Target, the bacterial tRNA(fMet)-specific endonuclease VapC: MKYLLDTDHISCIQRRSRQDFQRLKSRMARYSSQDFALSIISFHEQTLGAHTFINRAKNNAEILKGYTLLREILQDFSKFPVLAFDEKALMIFERLQKKKVRIGTMDLKIASIALSRDLVLLTRNDQDFIKVPDLKMEDWISEV

Starting design, a 64-residue minibinder: MTILDAKDYAVRHFGFVNALYLVFNIRLYRMDEMTFDEFKSNARELGDPKTEAFLREFERDFGR

The predicted pose of the binder on its target:
Amino acid sequence: MKYLLDTDHISCIQRRSRQDFQRLKSRMARYSSQDFALSIISFHEQTLGAHTFINRAKNNAEILKGYTLLREILQDFSKFPVLAFDEKALMIFERLQKKKVRIGTMDLKIASIALSRDLVLLTRNDQDFIKVPDLKMEDWISEV
Amino acid sequence: MTILDAKDYAVRHFGFVNALYLVFNIRLYRMDEMTFDEFKSNARELGDPKTEAFLREFERDFGR
């Protein structure tokens, strides 16, 4: 296991942008499927989207759709390796907070998971993640 | 016959990226975010030789 997908790389697959998706697919094909993981933080972020949809639902059909989405997110993430925010990741997260690394809390948790397992984070958000000491990151969606 | 879990089929028969793509497209179809014809078109875009076997199983159990 070598690479952790950030939420934006997961979303690239979902957006059906055929050019961006084909680029990502071609690069991932160079590696074993066992080299990739998802994180519990991306599951958390998608469930927050479903929670917001449920809270804004205006009728019974939208309520049903929101809970269906929540169940689909659960099923989808259960099919892949989902890395935990465990005690080792928590220790790194607390250390980074003490160093005053100023990025979003969810991003800092994803970075802490990647650091705890010596993984390369696949992300488009180099502007924020470059602030995390020792984090290995690559962007497989953008050119270069 | 049991309802085949199309997501399990995708994970069993495809590599990581193709399985992840198919799993999310199954989600969108089940959410009524796409038609069955659009789902088939998206699956065929993978260019994977296993796609037609997947679509036959999916259409038999879940297509309408």

The site on VapC is mostly helical. It has a hydrophobic patch (L5, I13, M28, F36, L38 and F80) beside a charged stretch (K65, E72, D76 and K79). The binder lays helix 2 across both, with helices 1 and 3 adding contacts at the edges. All structures and effects on binding here are computed, not measured. Every replacement is in the binder, and each step starts from the incumbent, the best design so far.

Step 1 combines F to Y at position 16 with R to M at position 30, and it ranks lower than the start. Binder F16 sits in the hydrophobic patch and makes a backbone hydrogen bond to target S33. Tyrosine loses that bond and the contacts with target L5 and L38, perhaps because its hydroxyl suits the nonpolar surroundings poorly. Methionine gives up a salt bridge to target E72.

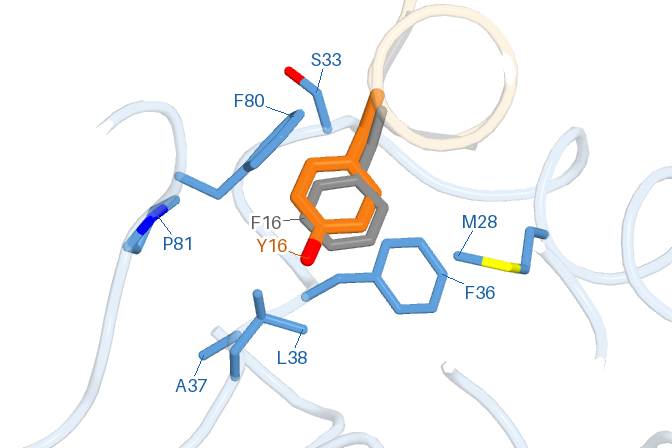
F to Y at position 16, with the old side chain gray, the new one orange, and target residues including M28, F36 and F80 blue. Dashes in these pictures mark polar contacts in a single prediction; the text follows the consensus of the predictions, so the two can differ.

Step 2, L to F at position 20 with N to D at position 42, is expected to reduce affinity. The new ring on helix 2 adds target I10 and Q14 to leucine's partners, and the aspartate on helix 3 pairs with target R16. These gains don't explain the result, though binder F16 loses target L5, which may mean the larger neighbor unseats it.

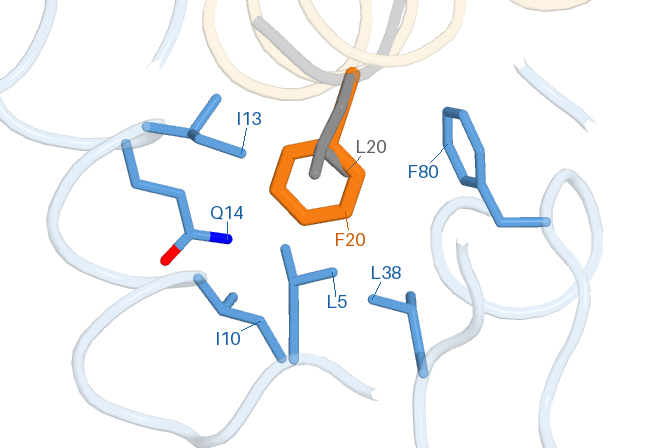
L to F at position 20, among target I10, I13, Q14 and F80.

Step 3 makes three replacements: R to S at position 30, M to F at position 31 and F to L at position 36. The set is computed to be strongly unfavorable. Serine cannot keep the salt bridge to target E72, and binder F31 trades target K65 for E72. Binder position 36 has no lasting contact either way, so any effect there is probably indirect.

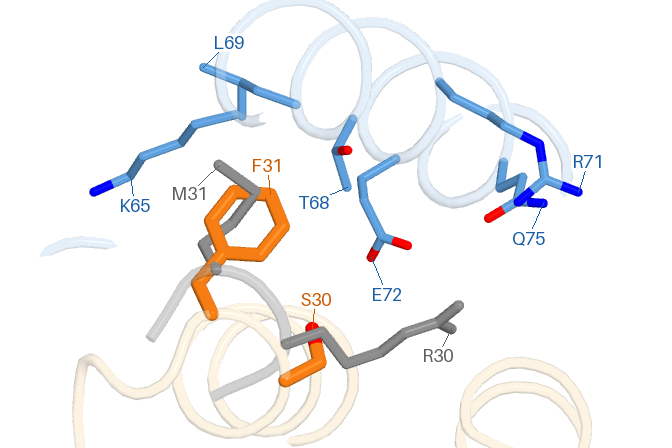
M to F at position 31 and R to S at position 30, near target K65, T68, L69 and E72.

Step 4 changes D to E at position 5, K to P at position 7 and V to A at position 11, and ranks far lower. Helix 1 loses its salt bridges to target E72, D76 and K79, along with valine's packing against target F80. Binder R27 also loses its hydrogen bond to target Q46. Proline lacks the backbone NH a helix uses, so a distortion may be spreading to helix 2.

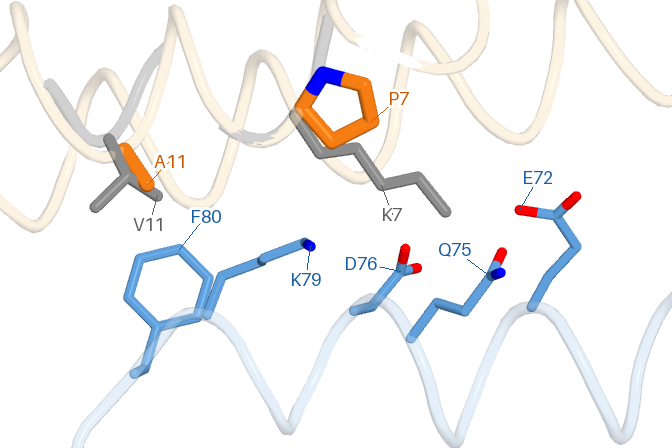
K to P at position 7 and V to A at position 11, facing target E72, D76, K79 and F80.

In step 5, K to M at position 7, F to S at position 16 and E to D at position 45 leave the design much less likely to bind, by the model. No reliable complex is predicted, so only the old contacts offer clues. Methionine has no charge to offer target E72 and D76, and serine is presumably too small and polar for the hydrophobic patch.

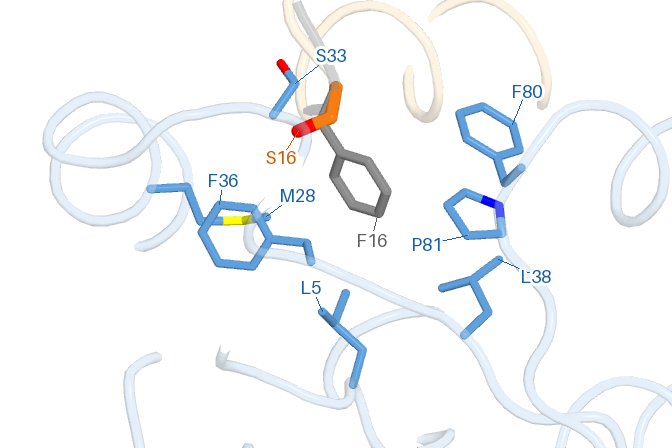
F to S at position 16, overlaid on the incumbent's pose near target L5, M28, F36 and F80.

Step 6 pairs D to Q at position 8 with F to H at position 16, which is expected to reduce affinity sharply. The binder's placement becomes uncertain. Glutamine removes a charge that paired with target K79, and histidine, though aromatic, is probably too polar to stand in for phenylalanine.

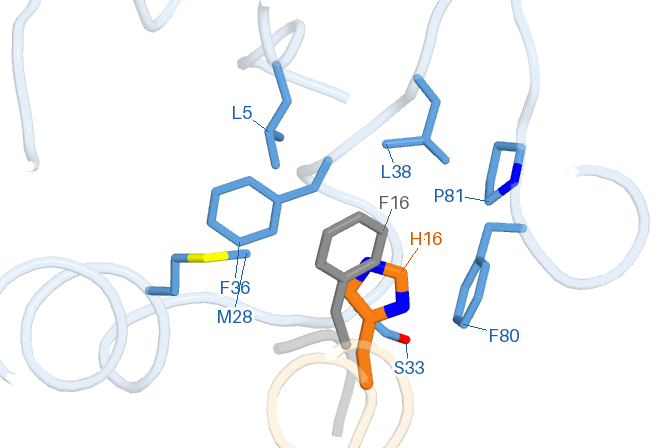
F to H at position 16, with target L5, M28, F36, L38 and F80.

Step 7 tries R to P at position 30 and L to V at position 46, and the variant ranks far lower. It has no trustworthy pose. Proline removes the charge facing target E72 and may bend helix 2, while valine may fall short of target F21, which the leucine rests against.

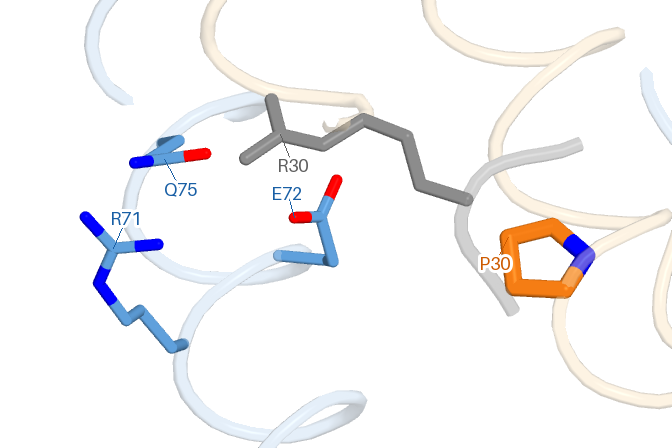
R to P at position 30, placed on the incumbent's pose beside target R71, E72 and Q75.

Step 8 brings D to Q at position 5, A to D at position 19 and R to L at position 27, together computed to be highly unfavorable. The model cannot place this variant with confidence. In the incumbent, R27 hydrogen-bonds to target Q46 and pairs with target D76, and leucine can do neither. The new aspartate would also put a charge against target F80, and glutamine forfeits a salt bridge to target K79.

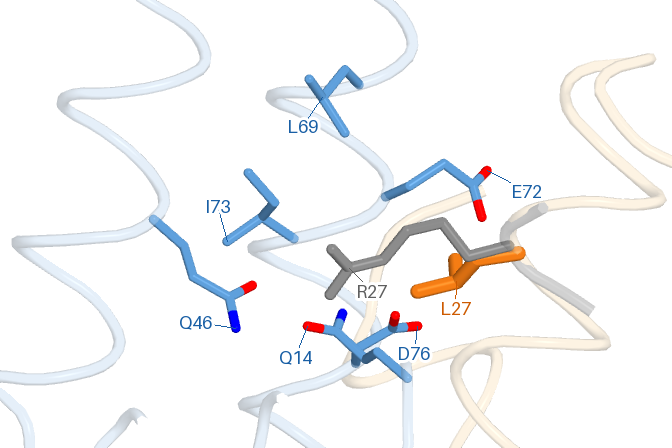
R to L at position 27, overlaid on the incumbent's pose among target Q46, E72, I73 and D76.

With K to Y at position 7 and L to S at position 20, step 9 is much less likely to bind, by the model. Again the pose is unresolved. The likely costs are lysine's salt bridges to target E72 and D76 and leucine's nonpolar cover over target I13 and F80.

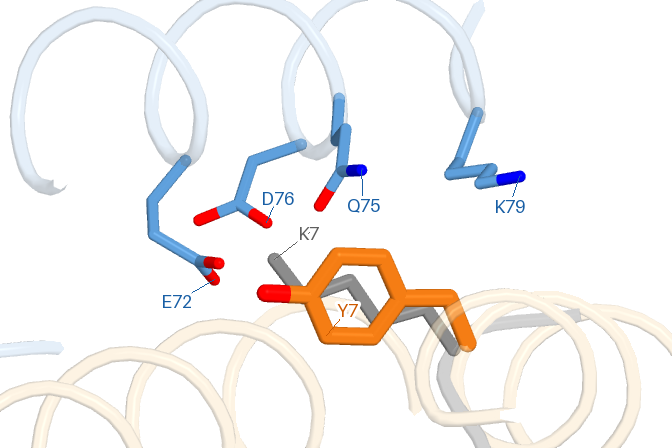
K to Y at position 7, set on the incumbent's pose near target E72, D76 and K79.

Step 10, K to T at position 7 plus F to V at position 16, is expected to reduce affinity greatly. There is no dependable structure to inspect. Both new side chains are short and beta-branched, so they plausibly fail to reach the target's acidic pair and the depth of its hydrophobic patch, respectively.

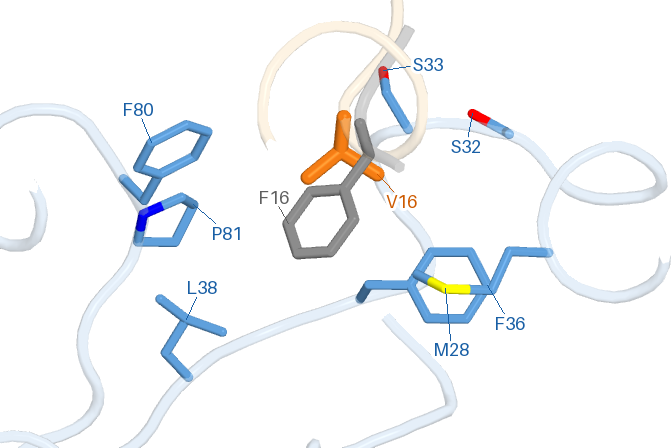
F to V at position 16, with target M28, S33, F36 and F80.

Step 11 joins K to P at position 7 with L to F at position 28, and ranks lower. Proline loses the salt bridges to target E72 and D76, and the new ring only grazes target Q14. The drop is smaller than in step 4, which has the same proline, so the accompanying replacements seem to matter too.

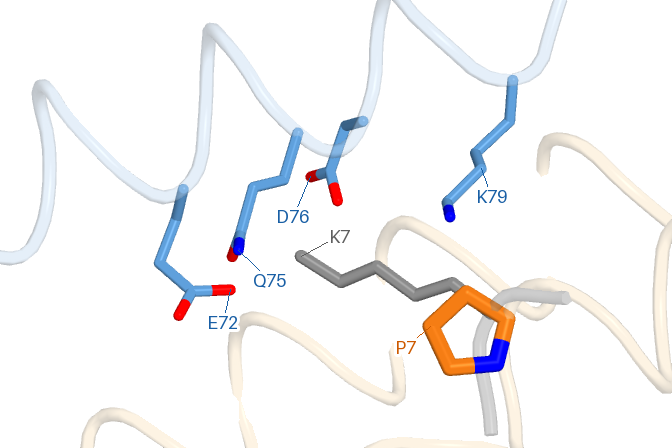
K to P at position 7, opposite target E72, Q75, D76 and K79.

In step 12, F to L at position 16 and L to S at position 20 are computed to be very unfavorable. Binder L16 keeps target S33, F36 and F80 but misses L5, M28 and L38. Serine still touches target I13 and F80, though with little nonpolar surface, and binder V11 and A19 both lose target F80. The hydrophobic center appears underfilled.

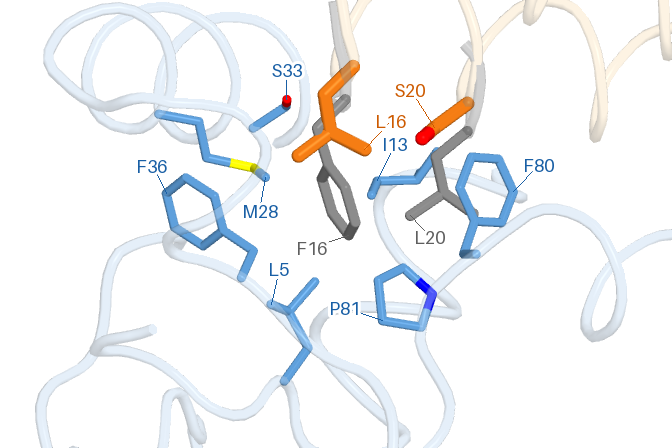
F to L at position 16 and L to S at position 20, with target L5, I13, M28, F36 and F80.

Step 13 makes V to I at position 17 and F to Q at position 24, and ranks about level with the incumbent, which stays. Isoleucine extends its packing to target F21 and L24. Glutamine exchanges ring contacts with target I10 and D76 for a hydrogen bond to the I10 backbone, while binder E33 loses its salt bridge to target K65. The gains and losses may cancel.

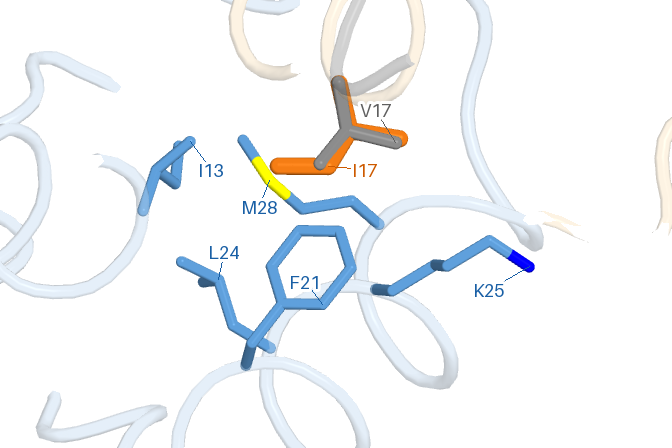
V to I at position 17, among target I13, F21, L24, K25 and M28.

Step 14, N to V at position 18 with R to W at position 30, is less likely to bind, by the model. Valine settles against target K25, but tryptophan merely brushes target E72, where arginine makes a salt bridge. As with the other replacements at position 30, the lost charge is a reasonable suspect, although none tests it alone.

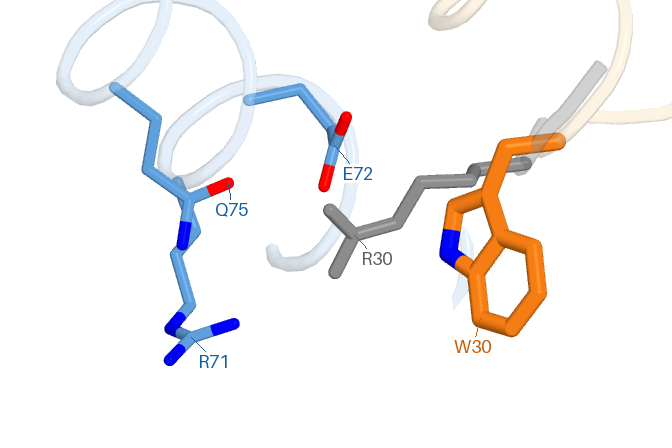
R to W at position 30, beside target R71, E72 and Q75.

Step 15 introduces D to E at position 5, V to E at position 23 and E to M at position 45. Affinity is expected to fall steeply. Binder E23 puts a negative charge next to target D76, where the two probably repel. The other replacements cost salt bridges to target K79 and R18.

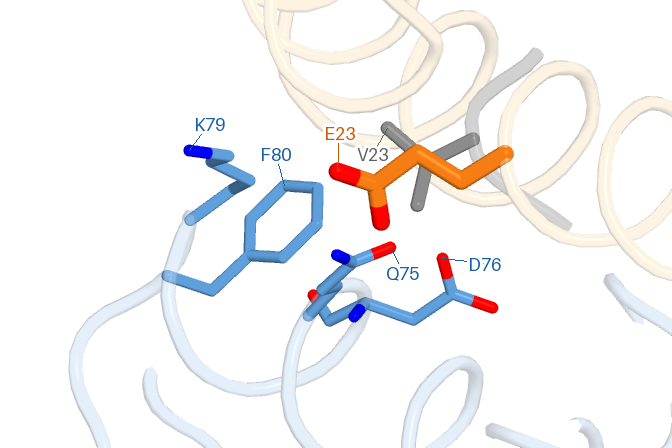
V to E at position 23, near target D76, K79 and F80.

Step 16 combines V to A at position 11 with F to Y at position 24, and it ranks higher, becoming the incumbent. The contacts don't readily say why. Alanine gives up most of valine's packing on target K79 and F80, and tyrosine keeps target Q14 but loses I10 and D76. Binder V17 gains target F21, and binder M31 shifts from target T68 to E72, so helix 2 may have settled differently.

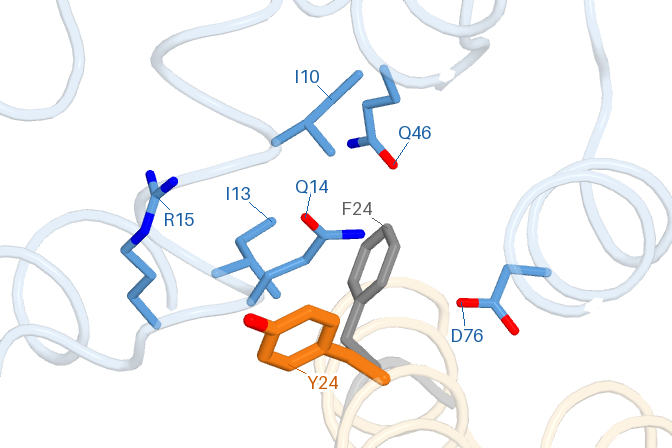
F to Y at position 24, with target I10, Q14, Q46 and D76.

Step 17 adds L to D at position 4, D to S at position 8 and F to M at position 36. This is expected to enhance affinity, and all three are carried forward. Where leucine had no stable partner, binder D4 lies against target Q75 and forms a salt bridge with target K79. Binder S8 hydrogen-bonds to that same lysine, which D8 only packed against in the previous incumbent. Better pairing around K79 is a plausible cause, though binder M36, off the interface, could contribute indirectly.

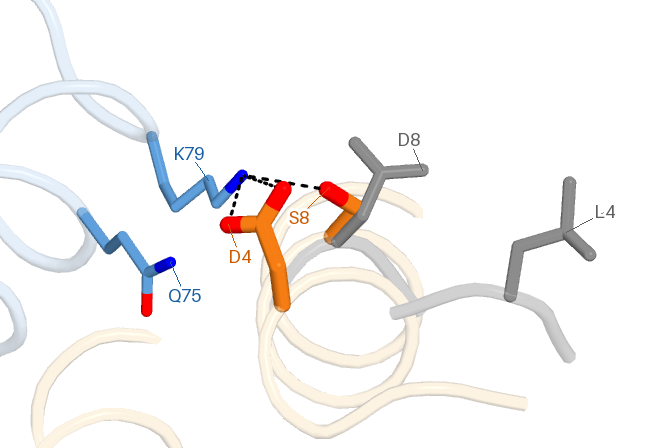
L to D at position 4 and D to S at position 8, with the old binder overlaid on the new pose beside target Q75 and K79.

Step 18 tries I to L at position 3, V to A at position 23 and E to D at position 45, a set computed to be unfavorable. Alanine loses target F80 and scarcely reaches target D76. Binder E45, which in this incumbent pairs with target R16, gives way to a shorter aspartate that makes only a backbone hydrogen bond there. Position 3 has little contact to lose.

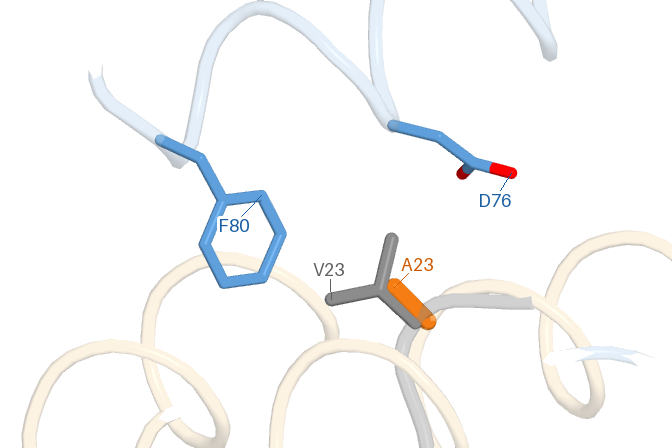
V to A at position 23, next to target D76 and F80.

Step 19 changes F to G at position 16 and E to D at position 33, and ranks far lower. No convincing pose emerges. Glycine presumably leaves the hydrophobic patch empty and loosens helix 2, and the shorter acid in the binder's loop may struggle to reach target K65.

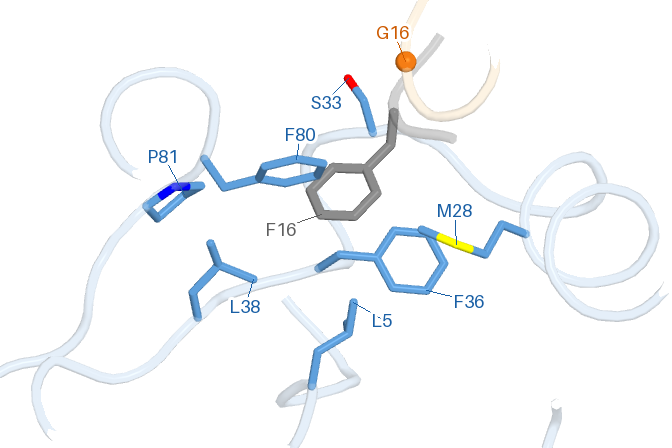
F to G at position 16, with target L5, M28, F36, L38 and F80.

The best design overall comes from step 17 and ranks higher than the start, differing from it by D4, S8, A11, Y24 and M36: MTIDDAKSYAARHFGFVNALYLVYNIRLYRMDEMTMDEFKSNARELGDPKTEAFLREFERDFGR

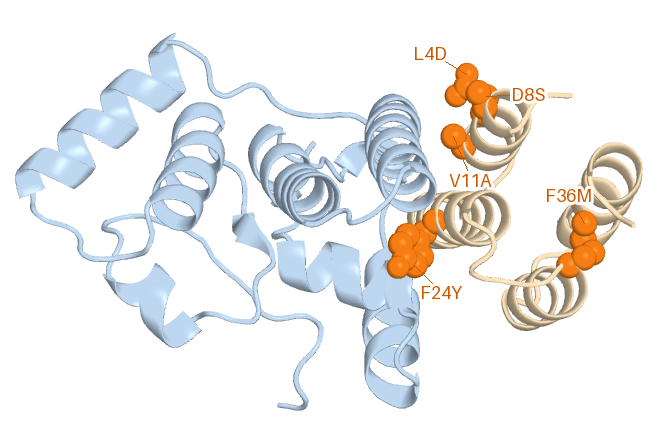
The final complex, with the target pale blue, the binder pale orange and the side chains that differ from the start as orange spheres.

For this target, the predictions favor a hydrophobic center on binder helix 2, built around phenylalanine at position 16. Every variant that replaces it ranks lower, although each carries other replacements too. Binder V17, A19, L20 and V23 supply nonpolar packing around target I13, M28 and F80. Position 24, beside target Q14, appears to accept more polar side chains, and position 11 can be as small as alanine.

Around that center, the predictions favor complementary charges. Binder K7, R27 and R30 offer long, positive side chains to target E72 and D76, and an acid at position 4 with serine at position 8 engages target K79. At the edges, binder E33 and E45 meet target K65 and R16. By the model, the things to avoid are shrinking the central side chains or making them polar, placing acids against target D76 or F80, removing the binder's positive charges at the interface, and putting proline in the contact helices.